The target is holo-[acyl-carrier-protein] synthase from Paenibacillaceae: MIYGIGHDVLDIDRISALMEGRLRDKFIERVLTAREIELSHCRGRKLPEYVAGRFSAKEAIVKALGCGIGSILGFTDIEIVPDGLGKPEVRLSAEAWSRLGLPKGHNYKIHLTITHERRLASAFAVVEQQSQL

The starting binder is a nanobody (VHH): QVQLQESGGGLVQPGGSLRLSCAASGFISGFDIMSWVRQAPGKGLEVVSDILSAVGLTYYADSVRGRFTISRDNAKNTLYLQMNSLKPEDTAVYYCAKLSKDPSGRPTTYRGPGTQVTVSS

Predicted starting complex, target first:
């Protein structure tokens, strides 16, 4: 059963501008988990695109969950890492699921796709509530 | 285009407080860095504080940390600077500024005409 859907689009140049200024490191640390920061080290010139994609994805995920980024769910409560085929895989902590009022987090799947097109990052999330077998 | 207008400056005794306001006409994204910048007499520009509201980040110069608080009201399109425990060295013209890039990627800064803050006995 679909619990919710969410979509977000942002201009990568806005992220690039932030990342050229004095708030770069604080912004990255506010948006990315330690694991995601680790994965970002190989991106080079594509780092703004990577950060923009993760930002969009996390916004789409919280829209699909029916909340916003805030006290219930922060950017670093959501972790997006590629699986063995490079597909983005979404993880929330047990504490994050509990704050959402969804203590059986294993009953939910978060499907995510991220697309980049020149100057735009776009993400689409589907939260699926799975039946217990 | 964004037009910025500062207000709330004036003469205050050391240890006093002031609240500066910056009214904006035009769209300001949560990804736009909004700043308070000051120029003391005979000095260069100093960034006092920044806010990046898209992710709730703030910055304060060491000289004002713990005394000044930047905030933004998106519904009113207004930036604030609460200044507490004012010192004579805080005397300056205070400017509200927006840092952006144009479509070609060049830095663009919009700022208002400034408001005078004078801290004197």
């Amino acid at each position: 059963m679909i619990y919710g859907i969410g979509h977000d689009v942002l201009d990568i140049d806005r992220i690039s501008a932030l990342m050229e200024g004095r708030l770069r490191d604080k912004f990255i640390e506010r948006v990315l988990t330690a694991r995601e920061i680790e994965l970002s080290h190989c991106r080079g010139r594509k780092l703004p695109e990577y950060v923009a994609g993760r930002f969009s994805a996390k916004e789409a995920i919280v829209k699909a969950l029916g909340c916003g980024i805030g006290s219930i769910l922060g950017f670093t409560d959501i972790e997006i890492v590629p699986d063995g085929l490079g597909k983005p895989e979404v993880r929330l902590s047990a504490e994050a699921w509990s704050r959402l009022g969804l203590p059986k987090g294993h009953n939910y799947k978060i499907h995510l796709t991220i697309t980049h097109e020149r100057r735009l990052a776009s993400a689409f999330a589907v939260v699926e509530q799975q039946s217990q077998l | 285009q964004v037009q910025l207008q500062e207000s709330g400056g004036g003469l205050v005794q050391p240890g006093g407080s002031l609240r500066l306001s910056c009214a904006a006409s035009g769209f300001i994204s949560g990804f736009d860095i909004m700043s308070w910048v000051r120029q003391a007499p005979g000095k260069g520009l100093e960034v006092v504080s920044d806010i990046l509201s898209a992710v709730g980040l703030t910055y304060y110069a060491d000289s004002v940390r713990g005394r000044f608080t930047i905030s933004r009201d998106n519904a009113k399109n207004t930036l604030y600077l609460q200044m507490n425990s004012l010192k004579p060295e805080d005397t300056a013209v205070y400017y509200c500024a927006k840092l952006s890039k144009d479509p070609s990627g060049r830095p663009t800064t919009y700022r208002g005409p400034g408001t005078q803050v004078t801290v004197s006995s």

The site is mostly helical. It combines a hydrophobic patch, including target L18, L23, F27, F55 and F75, with the charged side chains of target R14, E20, R22, K26 and R30. The nanobody covers the patch with CDR1 and CDR2, while K101 in CDR3 forms a salt bridge with target E20. Numbering is sequential along each chain and follows no antibody scheme.

All structures and binding effects here are computed, and none has been measured. Each variant is built on the current lead, initially the starting design, and compared with it.

The first variant combines F31L in CDR1 with L52R in CDR2. Binder F31 rests against target L10, R14, I15 and F55, and binder L52 against target L18 and F27. Predicted affinity is far lower, and the pair is dropped. No reliable bound arrangement emerges. Pushing arginine into a hydrophobic patch is a plausible cause, but its effect cannot be separated from that of F31L.

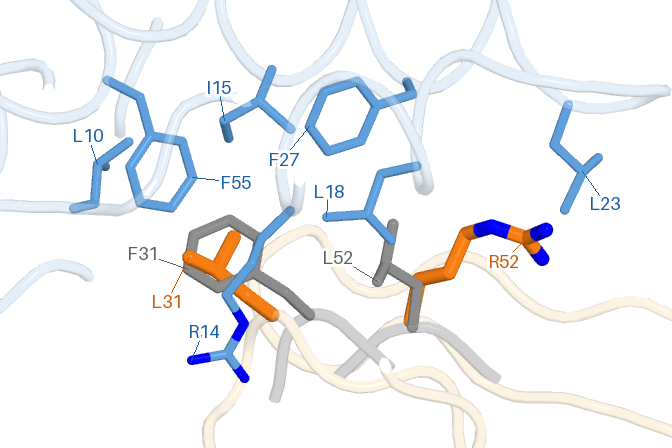
F31L and L52R are shown near target L18, F27 and F55, with old side chains gray, new ones orange and target residues blue. These views use one predicted model apiece and draw its polar contacts as dashes; the description keeps to bonds found in a majority of the models.

S29L replaces a CDR1 serine that only grazes target R14. The calculation strongly disfavors it, so the serine stays. The variant cannot be placed with confidence, and so light an original contact does little to explain the loss. Perhaps a bulky nonpolar group disturbs the loop or fits poorly beside the arginine.

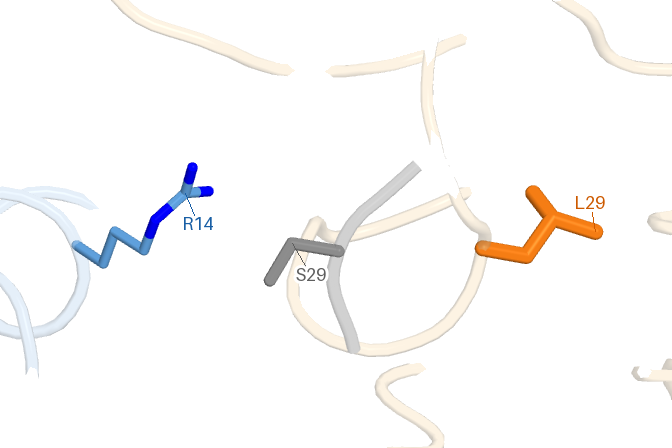
S29L is laid onto the earlier design's pose beside target R14.

F31M comes paired with P107L in CDR3. The phenylalanine contacts target L10, R14, I15 and F55, whereas the proline has no stable partner. The pair is predicted to boost binding, and both mutations enter the current lead.

Binder M31 keeps target R14 and F55 and trades L10 and I15 for F27, while binder L107 reaches target A17. Elsewhere, binder T58 gains a backbone hydrogen bond to target K26, and binder Y59 and K101 meet target R22 and D13, respectively, although binder I33 loses target L23. A flexible methionine may settle better into the patch, and the leucine adds nonpolar contact, but neither can be credited alone.

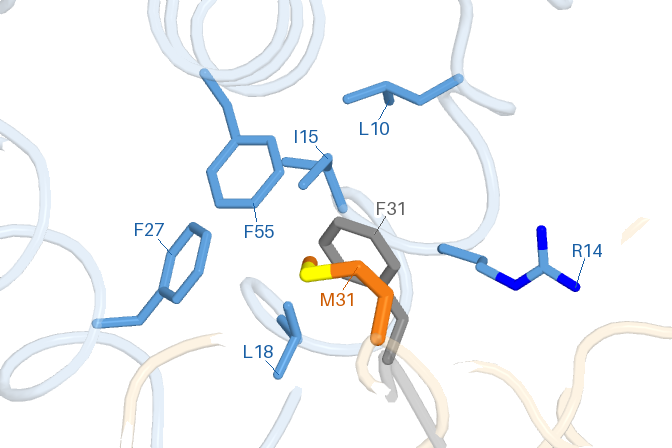
F31M is shown among target L10, R14, I15, L18, F27 and F55.

L107E puts a carboxylate where the new leucine lies against target A17. This is expected to hurt, and the leucine is retained. The glutamate finds no lasting contact, and binder K101 loses its packing with target D13 and S16, though binder I33 recovers target L23. Alanine's methyl group offers nothing to a charge, which probably explains the preference for leucine.

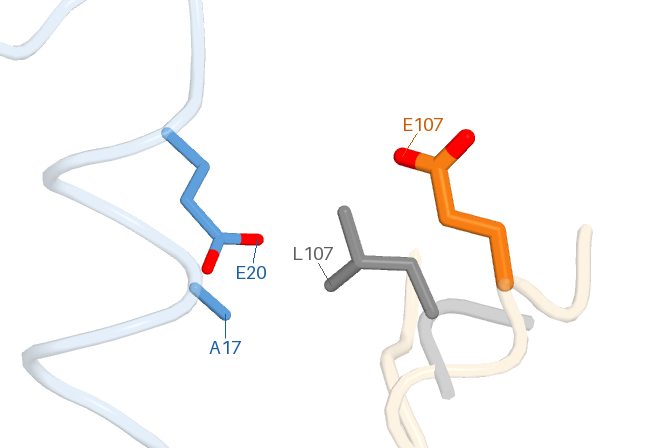
L107E is shown with target A17 and E20.

In CDR2, D50N neutralizes the aspartate that forms a salt bridge with target R22. Predicted affinity falls steeply, and the current lead is unchanged. There is no dependable model of this complex. Since asparagine is nearly the same size and shape as aspartate, the missing charge is the likely cause.

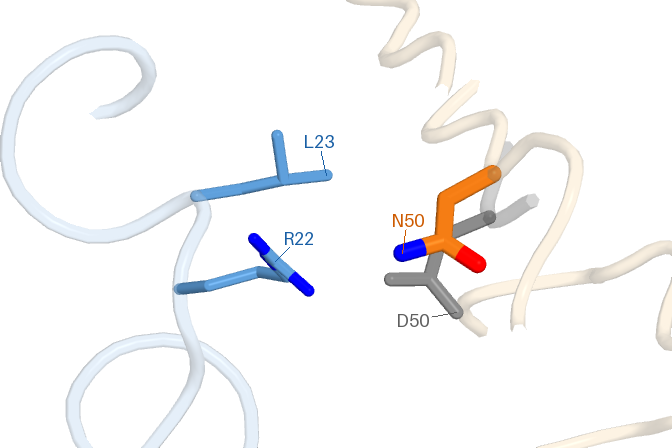
D50N appears beside target R22 and L23.

I33V trims a methyl group from a CDR1 residue that touches target L18. The calculation favors the mutation, and it is carried forward. Valine keeps the same contact, and binder K101 gains a hydrogen bond to target S16. The smaller side chain may let the neighboring loops seat more comfortably.

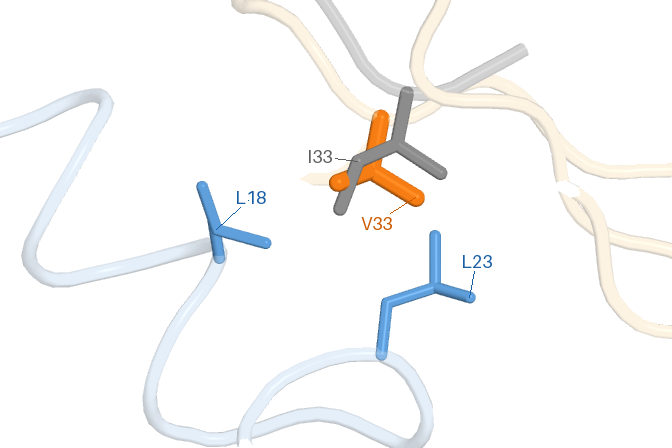
I33V is shown with target L18 and L23.

Y59L removes a CDR2 aromatic ring that leans on target R22. Predicted binding is about the same, so the tyrosine remains. Leucine also meets target R22, while binder V33 picks up target L23 and binder V55 packs against target R30. The ring and hydroxyl appear dispensable, and the added contacts bring no evident benefit.

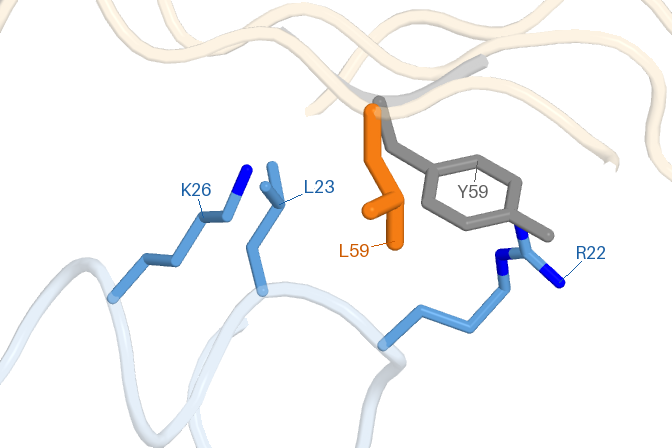
Y59L is drawn alongside target R22, L23 and K26.

V55L lengthens a CDR2 residue that sits against target F27, F55 and F75 and makes a backbone hydrogen bond to target R30. Predicted affinity is higher, and this variant becomes the current lead. Leucine retains the hydrogen bond and target F27 and F75 but gives up target F55, while binder L57 shifts from target R30 to L23. The contacts alone do not explain the gain, though leucine may fit the aromatic surface more snugly.

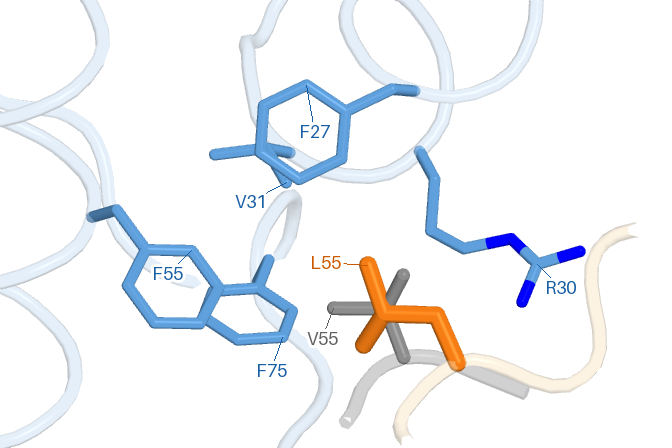
V55L is shown among target F27, R30, V31, F55 and F75.

Nearby, L57H alters the leucine lying across target L23, K26 and F27. It is predicted to diminish binding severely and is discarded. The calculation yields no trustworthy placement. A flat, polar imidazole is probably a poor substitute against leucine, phenylalanine and the aliphatic stem of lysine.

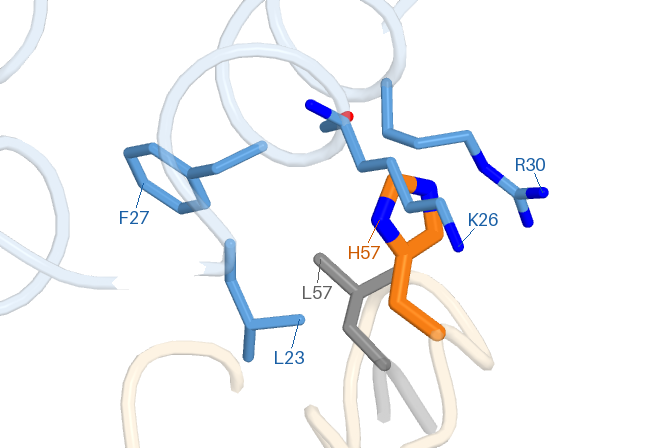
L57H appears with target L23, K26, F27 and R30.

D50I substitutes a branched hydrocarbon for the aspartate, which in the current lead touches target L23 as well as pairing with target R22. The mutation is heavily disfavored by the calculation, and D50 stays. No convincing complex results. Any packing that isoleucine could offer presumably fails to make up for the salt bridge.

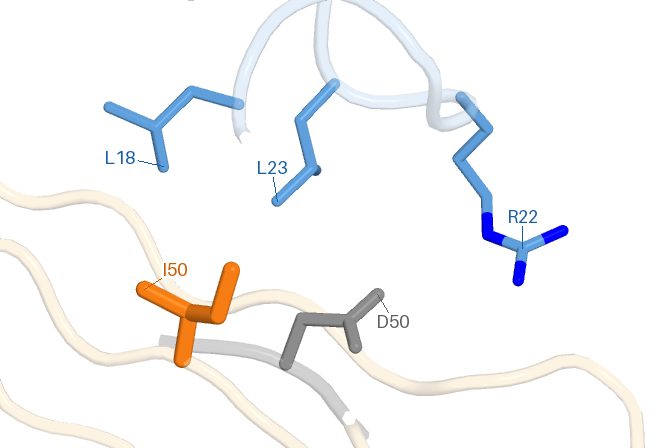
D50I is shown near target L18, R22 and L23.

P103E changes a CDR3 proline with no persistent target contact. Predicted affinity hardly moves, and the mutation is not adopted. Glutamate finds no regular partner either, suggesting that this position lies outside the working interface.

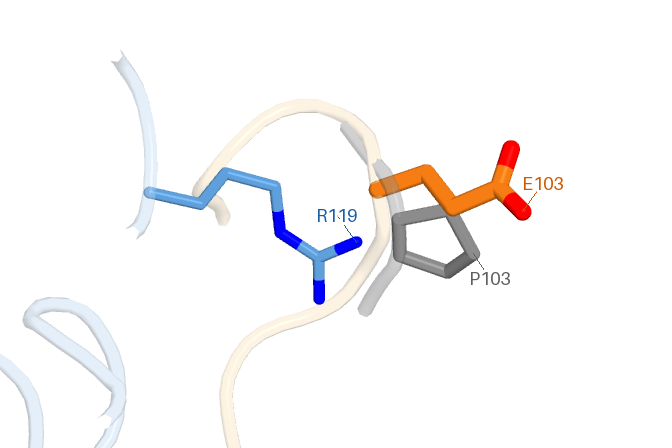
P103E is drawn with target R119.

Also in CDR3, L99H replaces a leucine that contacts target A17. The calculation is essentially indifferent, and the current lead stands. Histidine only brushes target R22, binder V33 gains target L23, and binder D32 loses its packing against target R14. These shifts may cancel, or the leucine may simply contribute little.

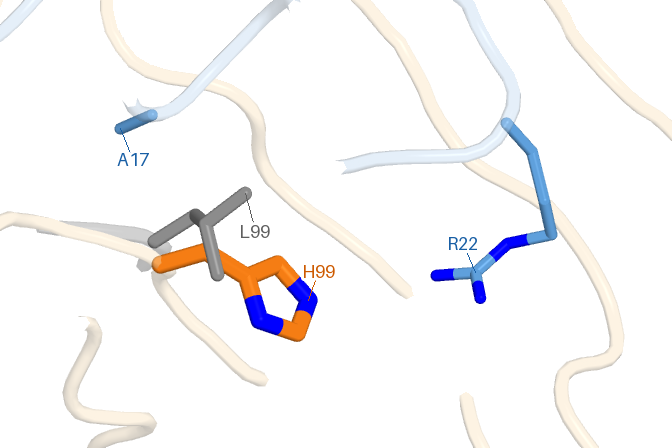
L99H is shown with target A17 and R22.

M31V and L55M are made together. Binder M31 touches target R14, F27 and F55, while binder L55 lies on target F27 and F75 and hydrogen-bonds through its backbone to target R30. The combination is expected to hurt, and neither mutation is kept.

The new valine retains target R14 and F55 but exchanges F27 for I15. The new methionine preserves the leucine's contacts and adds packing with target R30 and V31. Shorter reach at binder position 31 could be responsible, as could the cost of ordering a flexible chain at 55, and this variant cannot distinguish them.

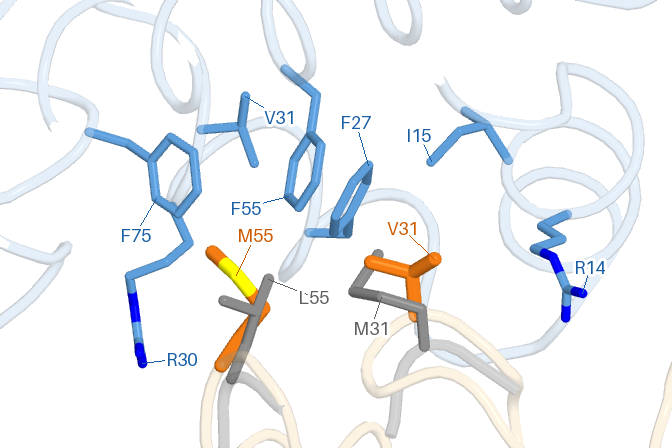
M31V and L55M appear among target R14, I15, F27, R30, V31, F55 and F75.

S104K adds a positive charge at a CDR3 serine that has no consistent contact with the target. Predicted binding is effectively unchanged, so the serine is left in place. The lysine likewise engages nothing steadily and probably remains in solvent.

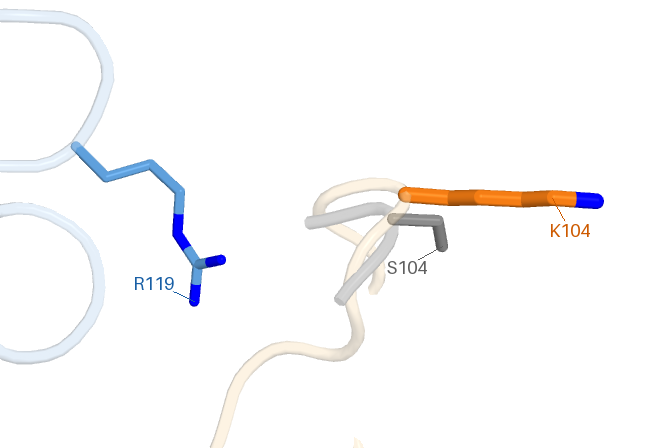
S104K is shown with target R119.

D50Y exchanges the aspartate, with its salt bridge to target R22 and contact with target L23, for tyrosine. Predicted affinity is much lower, and the variant is set aside. Its binding geometry is unresolved. Aromatic rings can stack on arginine, but that apparently cannot replace a compact carboxylate here.

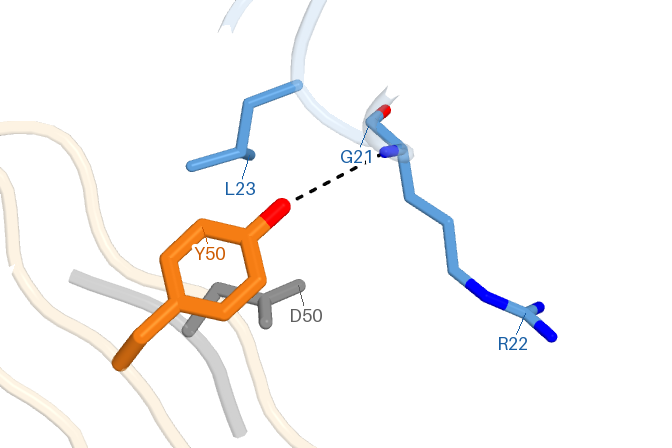
D50Y is drawn beside target G21, R22 and L23.

S29D places an acid at the CDR1 serine, which now rests against target R14. It is expected neither to help nor to hurt, and is not carried forward. Aspartate forms a salt bridge with target R14, but binder M31 and D32 lose their packing on that arginine, and M31 also loses target F27. The new ion pair may merely offset those losses. Together with S29L, this suggests that the position accepts small polar residues.

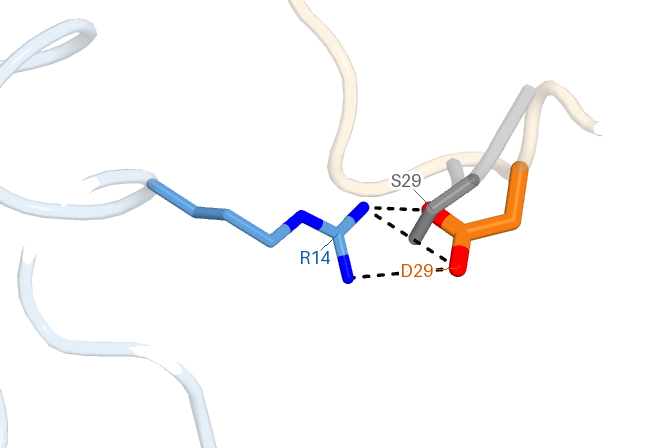
S29D appears next to target R14.

D50W puts an indole in place of the aspartate that pairs with target R22 and touches target L23. A large loss of binding is predicted, and the aspartate is kept. Again the complex cannot be modelled with confidence. Bulk may contribute, but what every substitution at this position shares is the loss of negative charge.

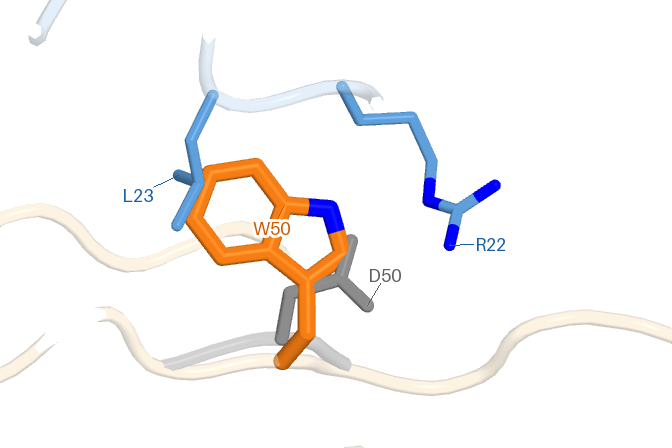
D50W is laid onto the earlier design's pose near target R22 and L23.

The best design of the series carries F31M, I33V, V55L and P107L. The calculation favors it over the start by a wide margin and models its interface with confidence.

Its sequence is: QVQLQESGGGLVQPGGSLRLSCAASGFISGMDVMSWVRQAPGKGLEVVSDILSALGLTYYADSVRGRFTISRDNAKNTLYLQMNSLKPEDTAVYYCAKLSKDPSGRLTTYRGPGTQVTVSS

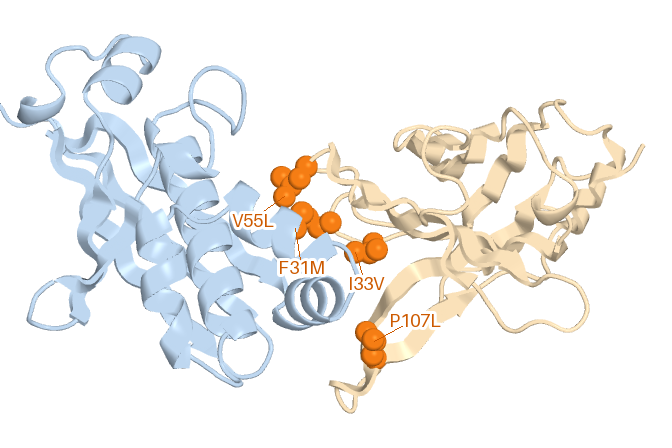
The whole final complex is shown with the target pale blue, the binder pale orange and the side chains that differ from the start as orange spheres.

Against this target, the predictions favor a binder that covers the hydrophobic patch and pairs with the charges around it. The clearest preference is for aspartate at binder position 50, opposite target R22. Binder D32 and K101 form further salt bridges with target R14 and E20, though no variant tests them. Over the patch, the favored set is leucine at binder positions 52, 55 and 57, valine at 33 and methionine at 31, with the evidence for 31 and 52 coming only from paired mutations. Leucine at binder 107 suits target A17, while binder positions 59, 99, 103 and 104 each tolerate the one substitution tried.

The predictions argue against removing the charge at binder position 50, placing a bulky hydrophobe at 29, or bringing polar or charged groups into the nonpolar contacts at 57, 107 and probably 52. They also give no consistent reward for extra contacts, so how well a side chain fits its partners appears to matter more than how many it touches.